# Designing an antibody Fv against an ArsR-type helix-turn-helix protein

The binder covered a surface of helices, loops and strand residues on an HTH arsR-type domain-containing protein from Methanocorpusculaceae, reaching as far as its charged C-terminal tail. All structures and binding outcomes here came from computer prediction, and none was measured in an assay.

Target sequence: MTEQIFKALGDATRLRIVALLMQRELCVCEVMDCLDLSQPNASRHLTILKNAGVLSGRKQAQWAYYKISETFPEELYQYLSKTAPEIPGYAAAIERLHNSTAAEKCGCTHEEKKS

Starting Fv: VH: EVQLVESGGGLVQPGGSLRLSCAASGFTYSTTESHWVRQAPGKGLEWVASINRGSGNTYYADSVKGRFTISADTSKNTAYLQMNSLRAEDTAVYYCARGDVINFFLMHYWGQGTLVTVSS VL: DIQMTQSPSSLSASVGDRVTITCRASQSISYSLAWYQQKPGKAPKLLIYSTSILQSGVPSRFSGSRSGTDFTLTISSLQPEDFATYYCQQTNSSPRTFGQGTKVEIK

The two are predicted to dock like this:
Amino acid sequence: MTEQIFKALGDATRLRIVALLMQRELCVCEVMDCLDLSQPNASRHLTILKNAGVLSGRKQAQWAYYKISETFPEELYQYLSKTAPEIPGYAAAIERLHNSTAAEKCGCTHEEKKS
Amino acid sequence: EVQLVESGGGLVQPGGSLRLSCAASGFTYSTTESHWVRQAPGKGLEWVASINRGSGNTYYADSVKGRFTISADTSKNTAYLQMNSLRAEDTAVYYCARGDVINFFLMHYWGQGTLVTVSS
Amino acid sequence: DIQMTQSPSSLSASVGDRVTITCRASQSISYSLAWYQQKPGKAPKLLIYSTSILQSGVPSRFSGSRSGTDFTLTISSLQPEDFATYYCQQTNSSPRTFGQGTKVEIK
Repeated sequence: MTEQIFKALGDATRLRIVALLMQRELCVCEVMDCLDLSQPNASRHLTILKNAGVLSGRKQAQWAYYKISETFPEELYQYLSKTAPEIPGYAAAIERLHNSTAAEKCGCTHEEKKS
Repeated sequence: EVQLVESGGGLVQPGGSLRLSCAASGFTYSTTESHWVRQAPGKGLEWVASINRGSGNTYYADSVKGRFTISADTSKNTAYLQMNSLRAEDTAVYYCARGDVINFFLMHYWGQGTLVTVSS
Repeated sequence: DIQMTQSPSSLSASVGDRVTITCRASQSISYSLAWYQQKPGKAPKLLIYSTSILQSGVPSRFSGSRSGTDFTLTISSLQPEDFATYYCQQTNSSPRTFGQGTKVEIK
């Protein structure tokens, strides 16, 4: 429901998480590294976003991966995509994502099977 | 102003080697992904290889795995494609491409391409 | 690998026509779909990313939409400079697969 989505997005940390996931699918380790969050804290925020229908999640081995949900309203996606650079901490989080080796250290890989 | 310039293309015999370069300028973030995409004469676009310049992870299409190697020199803002054991079907215009700060994994910027011809 | 199937392979149209091009993903890719324009002898140019967001400098006559795994590029009123080949690309996972292209030709 729309109320649930706005409640989930009404948090600075969750807005930063969403902004990162507009780049690509991420595992919990990558979210932790980019935003300097503990695993329980990162998992709590990701669960709130998933339960609100903002994110969809999948498991592979012991790792949870998240992406923007197919059911997330397109108009909100467009708005957030255009306004994401204005979110405090956005540039720093994107820089950390580009420099991150967290997926390799955790063993959560995004490489498709082709080498 | 963002610019990508490919170089190193040319005529080579089957089994030969070439090294392509992609020099980039005007980028704020040096760690965006670099991509190579090729287009055979009269054909569509085919992704060849990518490198995440931050993590160093590399990705290859099946058609080039084991023969091509993508690399990057962050200090020179340059990406490379080493092409070995070239075949006639590798004949194409090779484009380099890069993302932008907003969508690092998309191909926002493209060079003008360099022609590789593999022929006896 | 995610297969991207474009249709039609080519079309002929007149200036002022509404043109639609479709691209179907073989599995869910959420909003991770880009459209590129390529004119003969030129490099591709990004038109639309994330399904429907226009790249800076792209005219508003271009639009993108999604229904499930079916994606549509629309040109509301075709202009002379729009005669080109159009490619979709999924950006959800590697390999970042392109569709085979749609050539838009002058009628």

Numbering runs sequentially along each chain, without an antibody numbering scheme. Binder residues are marked heavy-chain or light-chain, and all others are the target's. Each trial mutated the best design so far, and only improvements were carried forward.

## 1. Heavy-chain 104 and light-chain 49

With tryptophan in place of heavy-chain Phe104 and phenylalanine in place of light-chain Tyr49, predicted affinity fell sharply. Heavy-chain Phe104 had rested against Ile94 and His98, its backbone hydrogen-bonded to Gln23, while light-chain Tyr49 had no stable contact. The variant could not be placed reliably. Tryptophan may have been too bulky, although neither mutation was tested alone.

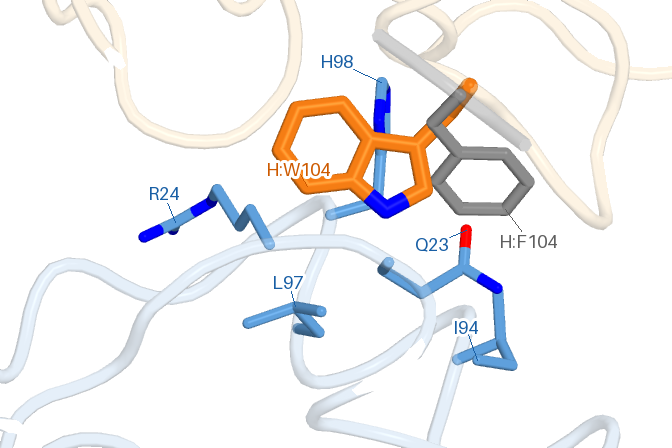
Tryptophan (orange) in place of heavy-chain Phe104 (gray), with target Gln23, Ile94 and His98 (blue). Here and below, any dashes link polar atoms that lie close in one sampled model; a bond that most other predictions lack is treated as absent in the text.

## 2. Heavy-chain 57 and 105

Predicted binding held with serine in place of heavy-chain Asn57 and tyrosine in place of heavy-chain Phe105. The serine lost a hydrogen bond to Glu104, while the tyrosine kept the ring against Gln23 and Arg24. New contacts with Gln23 and Ile68 elsewhere may have compensated.

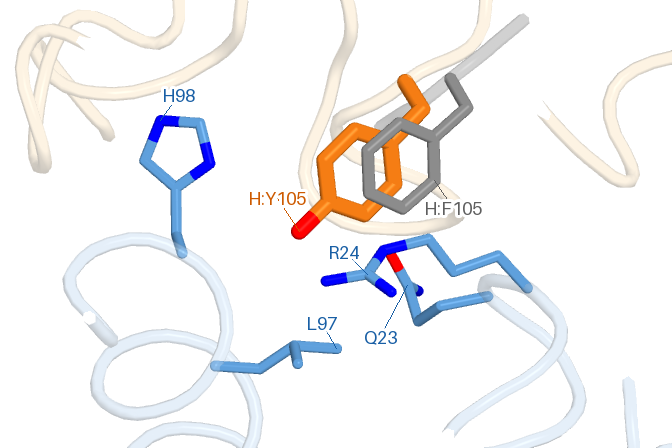
Tyrosine in place of heavy-chain Phe105, with target Gln23 and Arg24.

## 3. Heavy-chain 54 and light-chain 31

The variant with asparagine in place of heavy-chain Gly54 and threonine in place of light-chain Tyr31 was predicted to bind far worse. The glycine had only grazed His98 and Asn99. The tyrosine had lain against Glu74 and Tyr77 and hydrogen-bonded to the backbone of Phe72 and Glu74. No dependable complex emerged, plausibly because threonine lacked that reach.

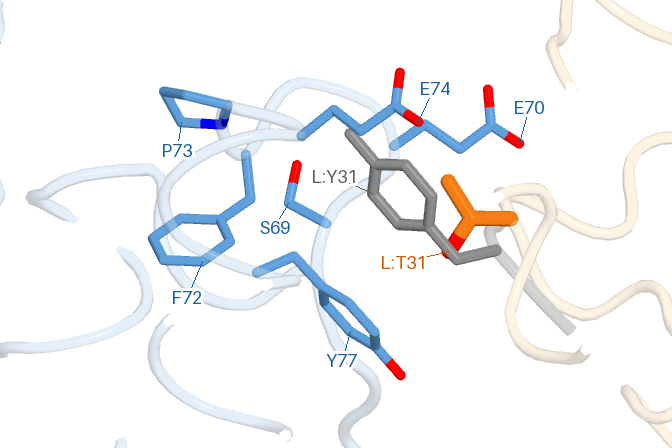
Threonine in place of light-chain Tyr31, overlaid on the earlier design's pose, with target Phe72, Glu74 and Tyr77.

## 4. Heavy-chain 58 and light-chain 30

Serine in place of heavy-chain Thr58 and histidine in place of light-chain Ser30 greatly decreased computed affinity and left the binding mode uncertain. Heavy-chain Thr58 had merely brushed Ser115, whereas light-chain Ser30 had hydrogen-bonded to the backbone of Ile68. A ring may not have fitted so close to the target's main chain.

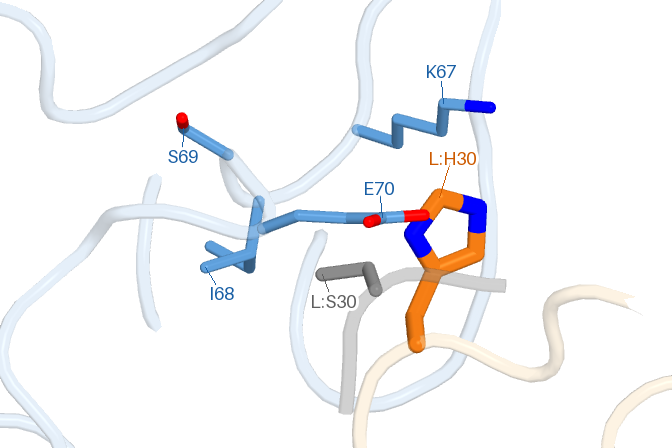
Histidine in place of light-chain Ser30, with target Lys67, Ile68 and Glu70.

## 5. Heavy-chain 32 and 59

Modelled binding stayed about level with leucine in place of heavy-chain Thr32 and asparagine in place of heavy-chain Tyr59. The leucine turned a marginal contact with His98 into packing and a backbone hydrogen bond, but the asparagine gave up most of the tyrosine's contact with Glu111. Gain and loss may have cancelled.

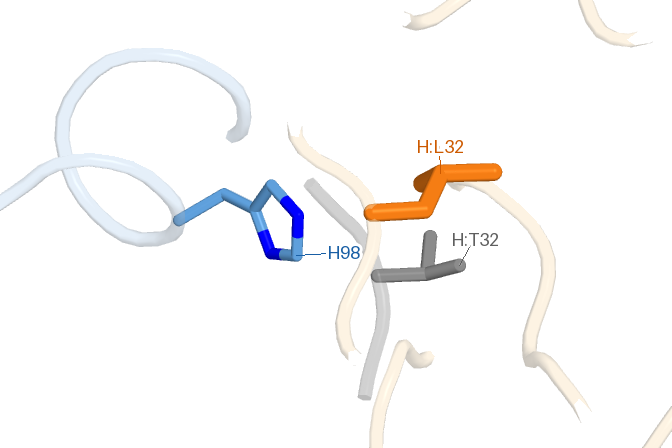
Leucine in place of heavy-chain Thr32, with target His98.

## 6. Light-chain 93 and 94

Next to the best design so far, the variant with valine in place of light-chain Ser93 and arginine in place of light-chain Ser94 was predicted to bind much more weakly. Both serines had sat against Glu112, and the variant found no credible pose. Arginine might seem suited to an acidic neighbour, and the contacts did not explain the loss.

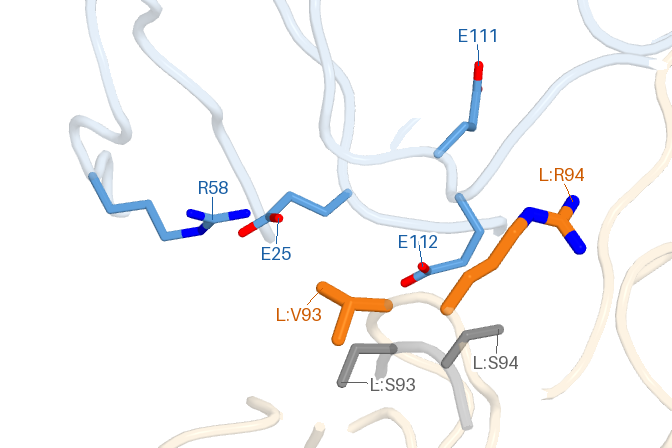
Valine and arginine in place of light-chain Ser93 and Ser94, with target Glu25, Glu111 and Glu112.

## 7. Heavy-chain 105 and light-chain 52

Tyrosine in place of heavy-chain Phe105 and threonine in place of light-chain Ser52 lowered predicted affinity, and the complex became uncertain. The same tyrosine had been tolerated against Gln23 and Arg24 in trial 2, which pointed toward the threonine. Its extra methyl group may have disturbed the serine's hydrogen bonds to Glu74 and Gln78.

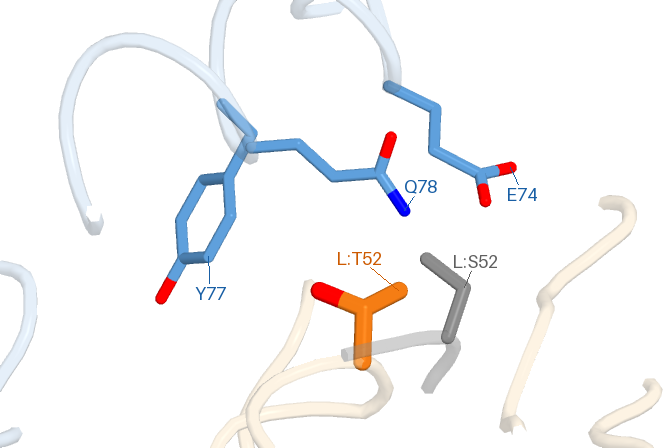
Threonine in place of light-chain Ser52, with target Glu74, Tyr77 and Gln78.

## 8. Light-chain 31 and 95

Predicted binding worsened greatly with alanine in place of light-chain Tyr31 and phenylalanine in place of light-chain Pro95. As in trial 3, the tyrosine's contacts with Phe72, Glu74 and Tyr77 were removed and no reliable pose remained. The proline had hardly met Glu112, but replacing it could also have reshaped the loop.

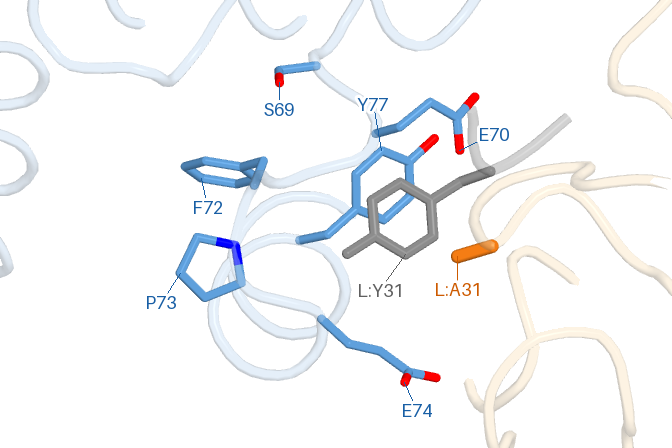
Alanine in place of light-chain Tyr31, with target Phe72, Glu74 and Tyr77.

## 9. Light-chain 92 and 93

The variant with leucine in place of light-chain Asn92 and arginine in place of light-chain Ser93 was predicted to bind far better, and both mutations were kept. Where asparagine had skimmed Lys67, leucine packed against Lys67 and Glu25 and made a backbone-to-backbone hydrogen bond with Glu25. The serine had touched Glu112; the arginine formed a salt bridge with Glu25 and lay against Arg58 despite their like charges. Anchoring Glu25 in two ways probably outweighed that repulsion, along with a new one between light-chain Arg96 and Arg24.

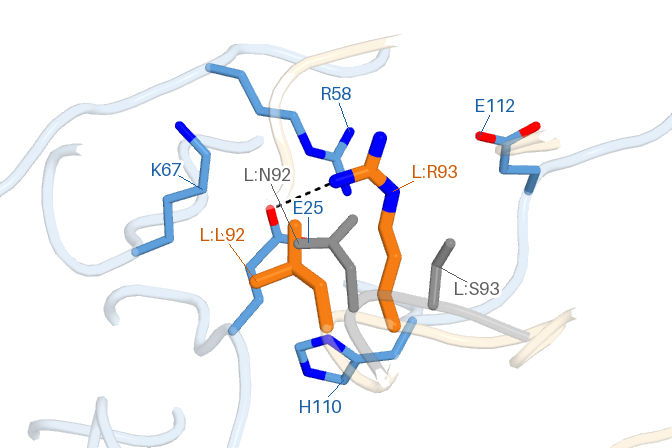
Leucine and arginine in place of light-chain Asn92 and Ser93, with target Glu25, Arg58 and Lys67.

## 10. Heavy-chain 57 and 104

Threonine in place of heavy-chain Asn57 and isoleucine in place of heavy-chain Phe104 increased computed affinity, and both were carried forward. The asparagine had by then slipped to faint contact with Ser100 and Glu104, and threonine restored the hydrogen bond to Glu104. Isoleucine kept the contacts with Gln23, Ile94 and His98, suggesting that an aromatic ring was unnecessary. Heavy-chain Lys65 also gained a salt bridge with Glu111.

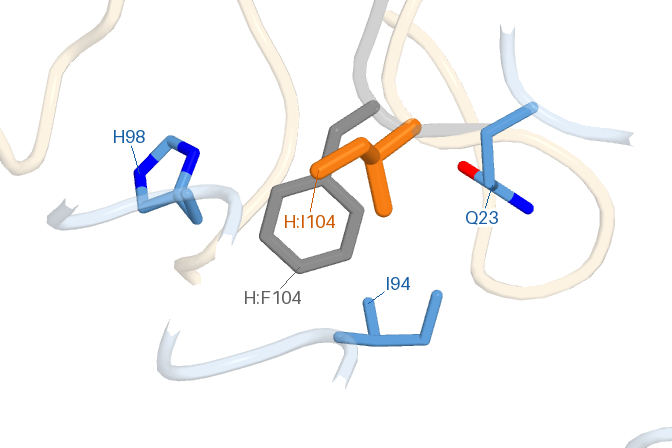
Isoleucine in place of heavy-chain Phe104, with target Gln23, Ile94 and His98.

## 11. Heavy-chain 55 and 102

Predicted binding was essentially unchanged with threonine in place of heavy-chain Ser55 and alanine in place of heavy-chain Ile102. Threonine settled against Asn99, Ser100 and Thr101, which serine had only brushed. Alanine preserved the hydrogen bond to Gln23, which came from the backbone. Bonds lost elsewhere, to Glu111 and Glu112, may have offset the closer packing.

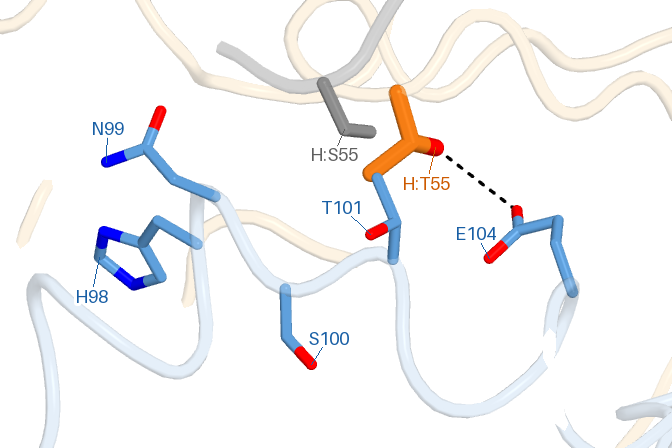
Threonine in place of heavy-chain Ser55, with target Asn99, Ser100 and Thr101.

## 12. Light-chain 30 and 95

The variant with arginine in place of light-chain Ser30 and aspartate in place of light-chain Pro95 was predicted to bind far worse and could not be placed reliably. The serine had touched Lys67 and bonded to the Ile68 backbone, so arginine may have brought both crowding and repulsion. Losing the proline, at the fringe near Glu112, remained another possible cause.

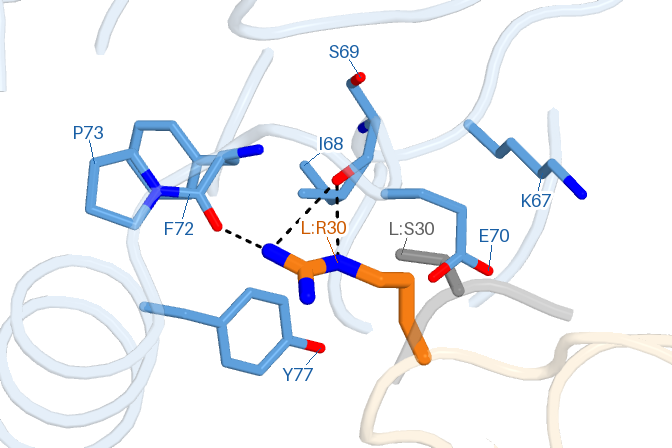
Arginine in place of light-chain Ser30, with target Lys67, Ile68 and Glu70.

## 13. Light-chain 93 and 94

Glutamate in place of light-chain Arg93 and asparagine in place of light-chain Ser94 cut modelled affinity steeply. The arginine had by then formed salt bridges with both Glu25 and Glu112, and glutamate instead put a negative charge beside Glu25. Heavy-chain Lys65 lost its bridge to Glu111 as well. The asparagine, like the serine, scarcely met the tail, so charge reversal was the likelier cause.

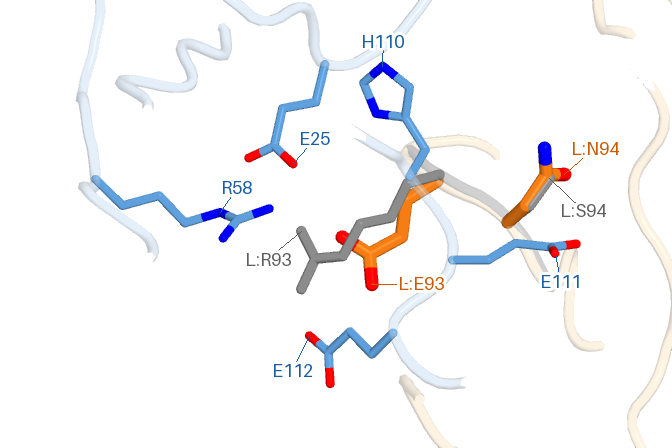
Glutamate and asparagine in place of light-chain Arg93 and Ser94, with target Glu25, Glu111 and Glu112.

## 14. Heavy-chain 31 and light-chain 96

Predicted binding improved with valine in place of heavy-chain Thr31 and tyrosine in place of light-chain Arg96, and both were kept. Valine retained the threonine's packing and backbone hydrogen bond with His98 and also reached the hydrophobic Ile94. Tyrosine exchanged a like-charge encounter with Arg24 for a hydrogen bond. Either could have helped, although heavy-chain Ile104 lost its contact with His98.

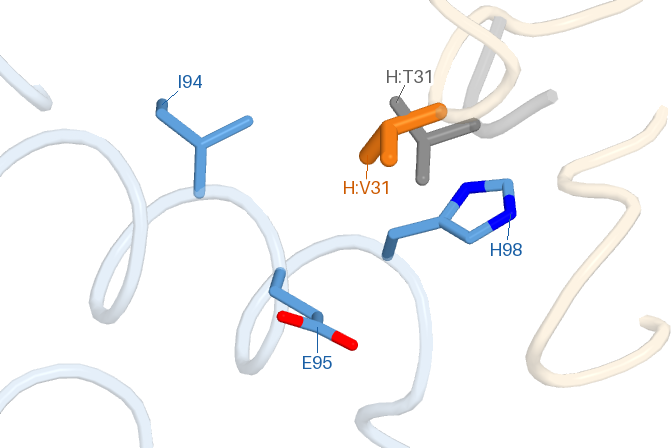
Valine in place of heavy-chain Thr31, with target Ile94, Glu95 and His98.

## What the target wants from a binder

The best design overall combined the mutations of trials 9, 10 and 14. It was predicted to bind far better than the starting Fv, with a confidently modelled interface.

Final Fv: VH: EVQLVESGGGLVQPGGSLRLSCAASGFTYSVTESHWVRQAPGKGLEWVASINRGSGTTYYADSVKGRFTISADTSKNTAYLQMNSLRAEDTAVYYCARGDVINIFLMHYWGQGTLVTVSS VL: DIQMTQSPSSLSASVGDRVTITCRASQSISYSLAWYQQKPGKAPKLLIYSTSILQSGVPSRFSGSRSGTDFTLTISSLQPEDFATYYCQQTLRSPYTFGQGTKVEIK

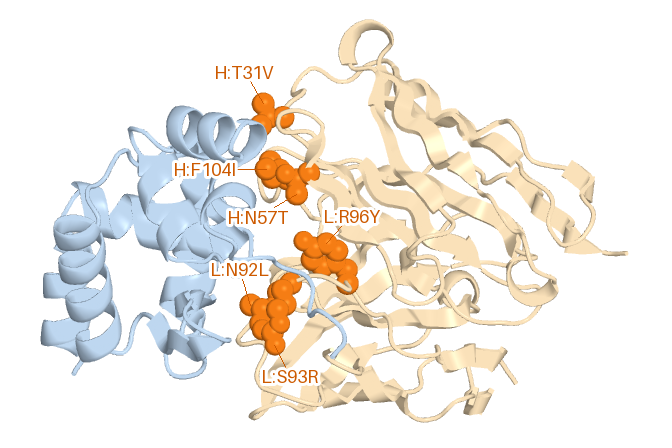
The final complex, with the target pale blue, the binder pale orange and side chains that differ from the start as orange spheres.

Because mutations came in pairs, preferences at single positions remained inferences. Around Arg24 and Glu25, the predictions favored leucine at light-chain 92, a positive charge at light-chain 93 and a neutral hydrogen-bonding group at light-chain 96. Near Ile94 and His98, they favored branched hydrophobic residues at heavy-chain 31 and 104. A ring at heavy-chain 105 suited Gln23 and Arg24, and threonine at heavy-chain 57 suited Glu104. From Ile68 to Gln78, they favored keeping light-chain Tyr31 and the small hydroxyls of light-chain Ser30 and Ser52.

The predictions argued against negative charge facing Glu25, positive charge facing Arg24, bulk at light-chain 30 and small residues at light-chain 31. More tentatively, they disfavored tryptophan at heavy-chain 104 and replacing light-chain Ser94 or Pro95.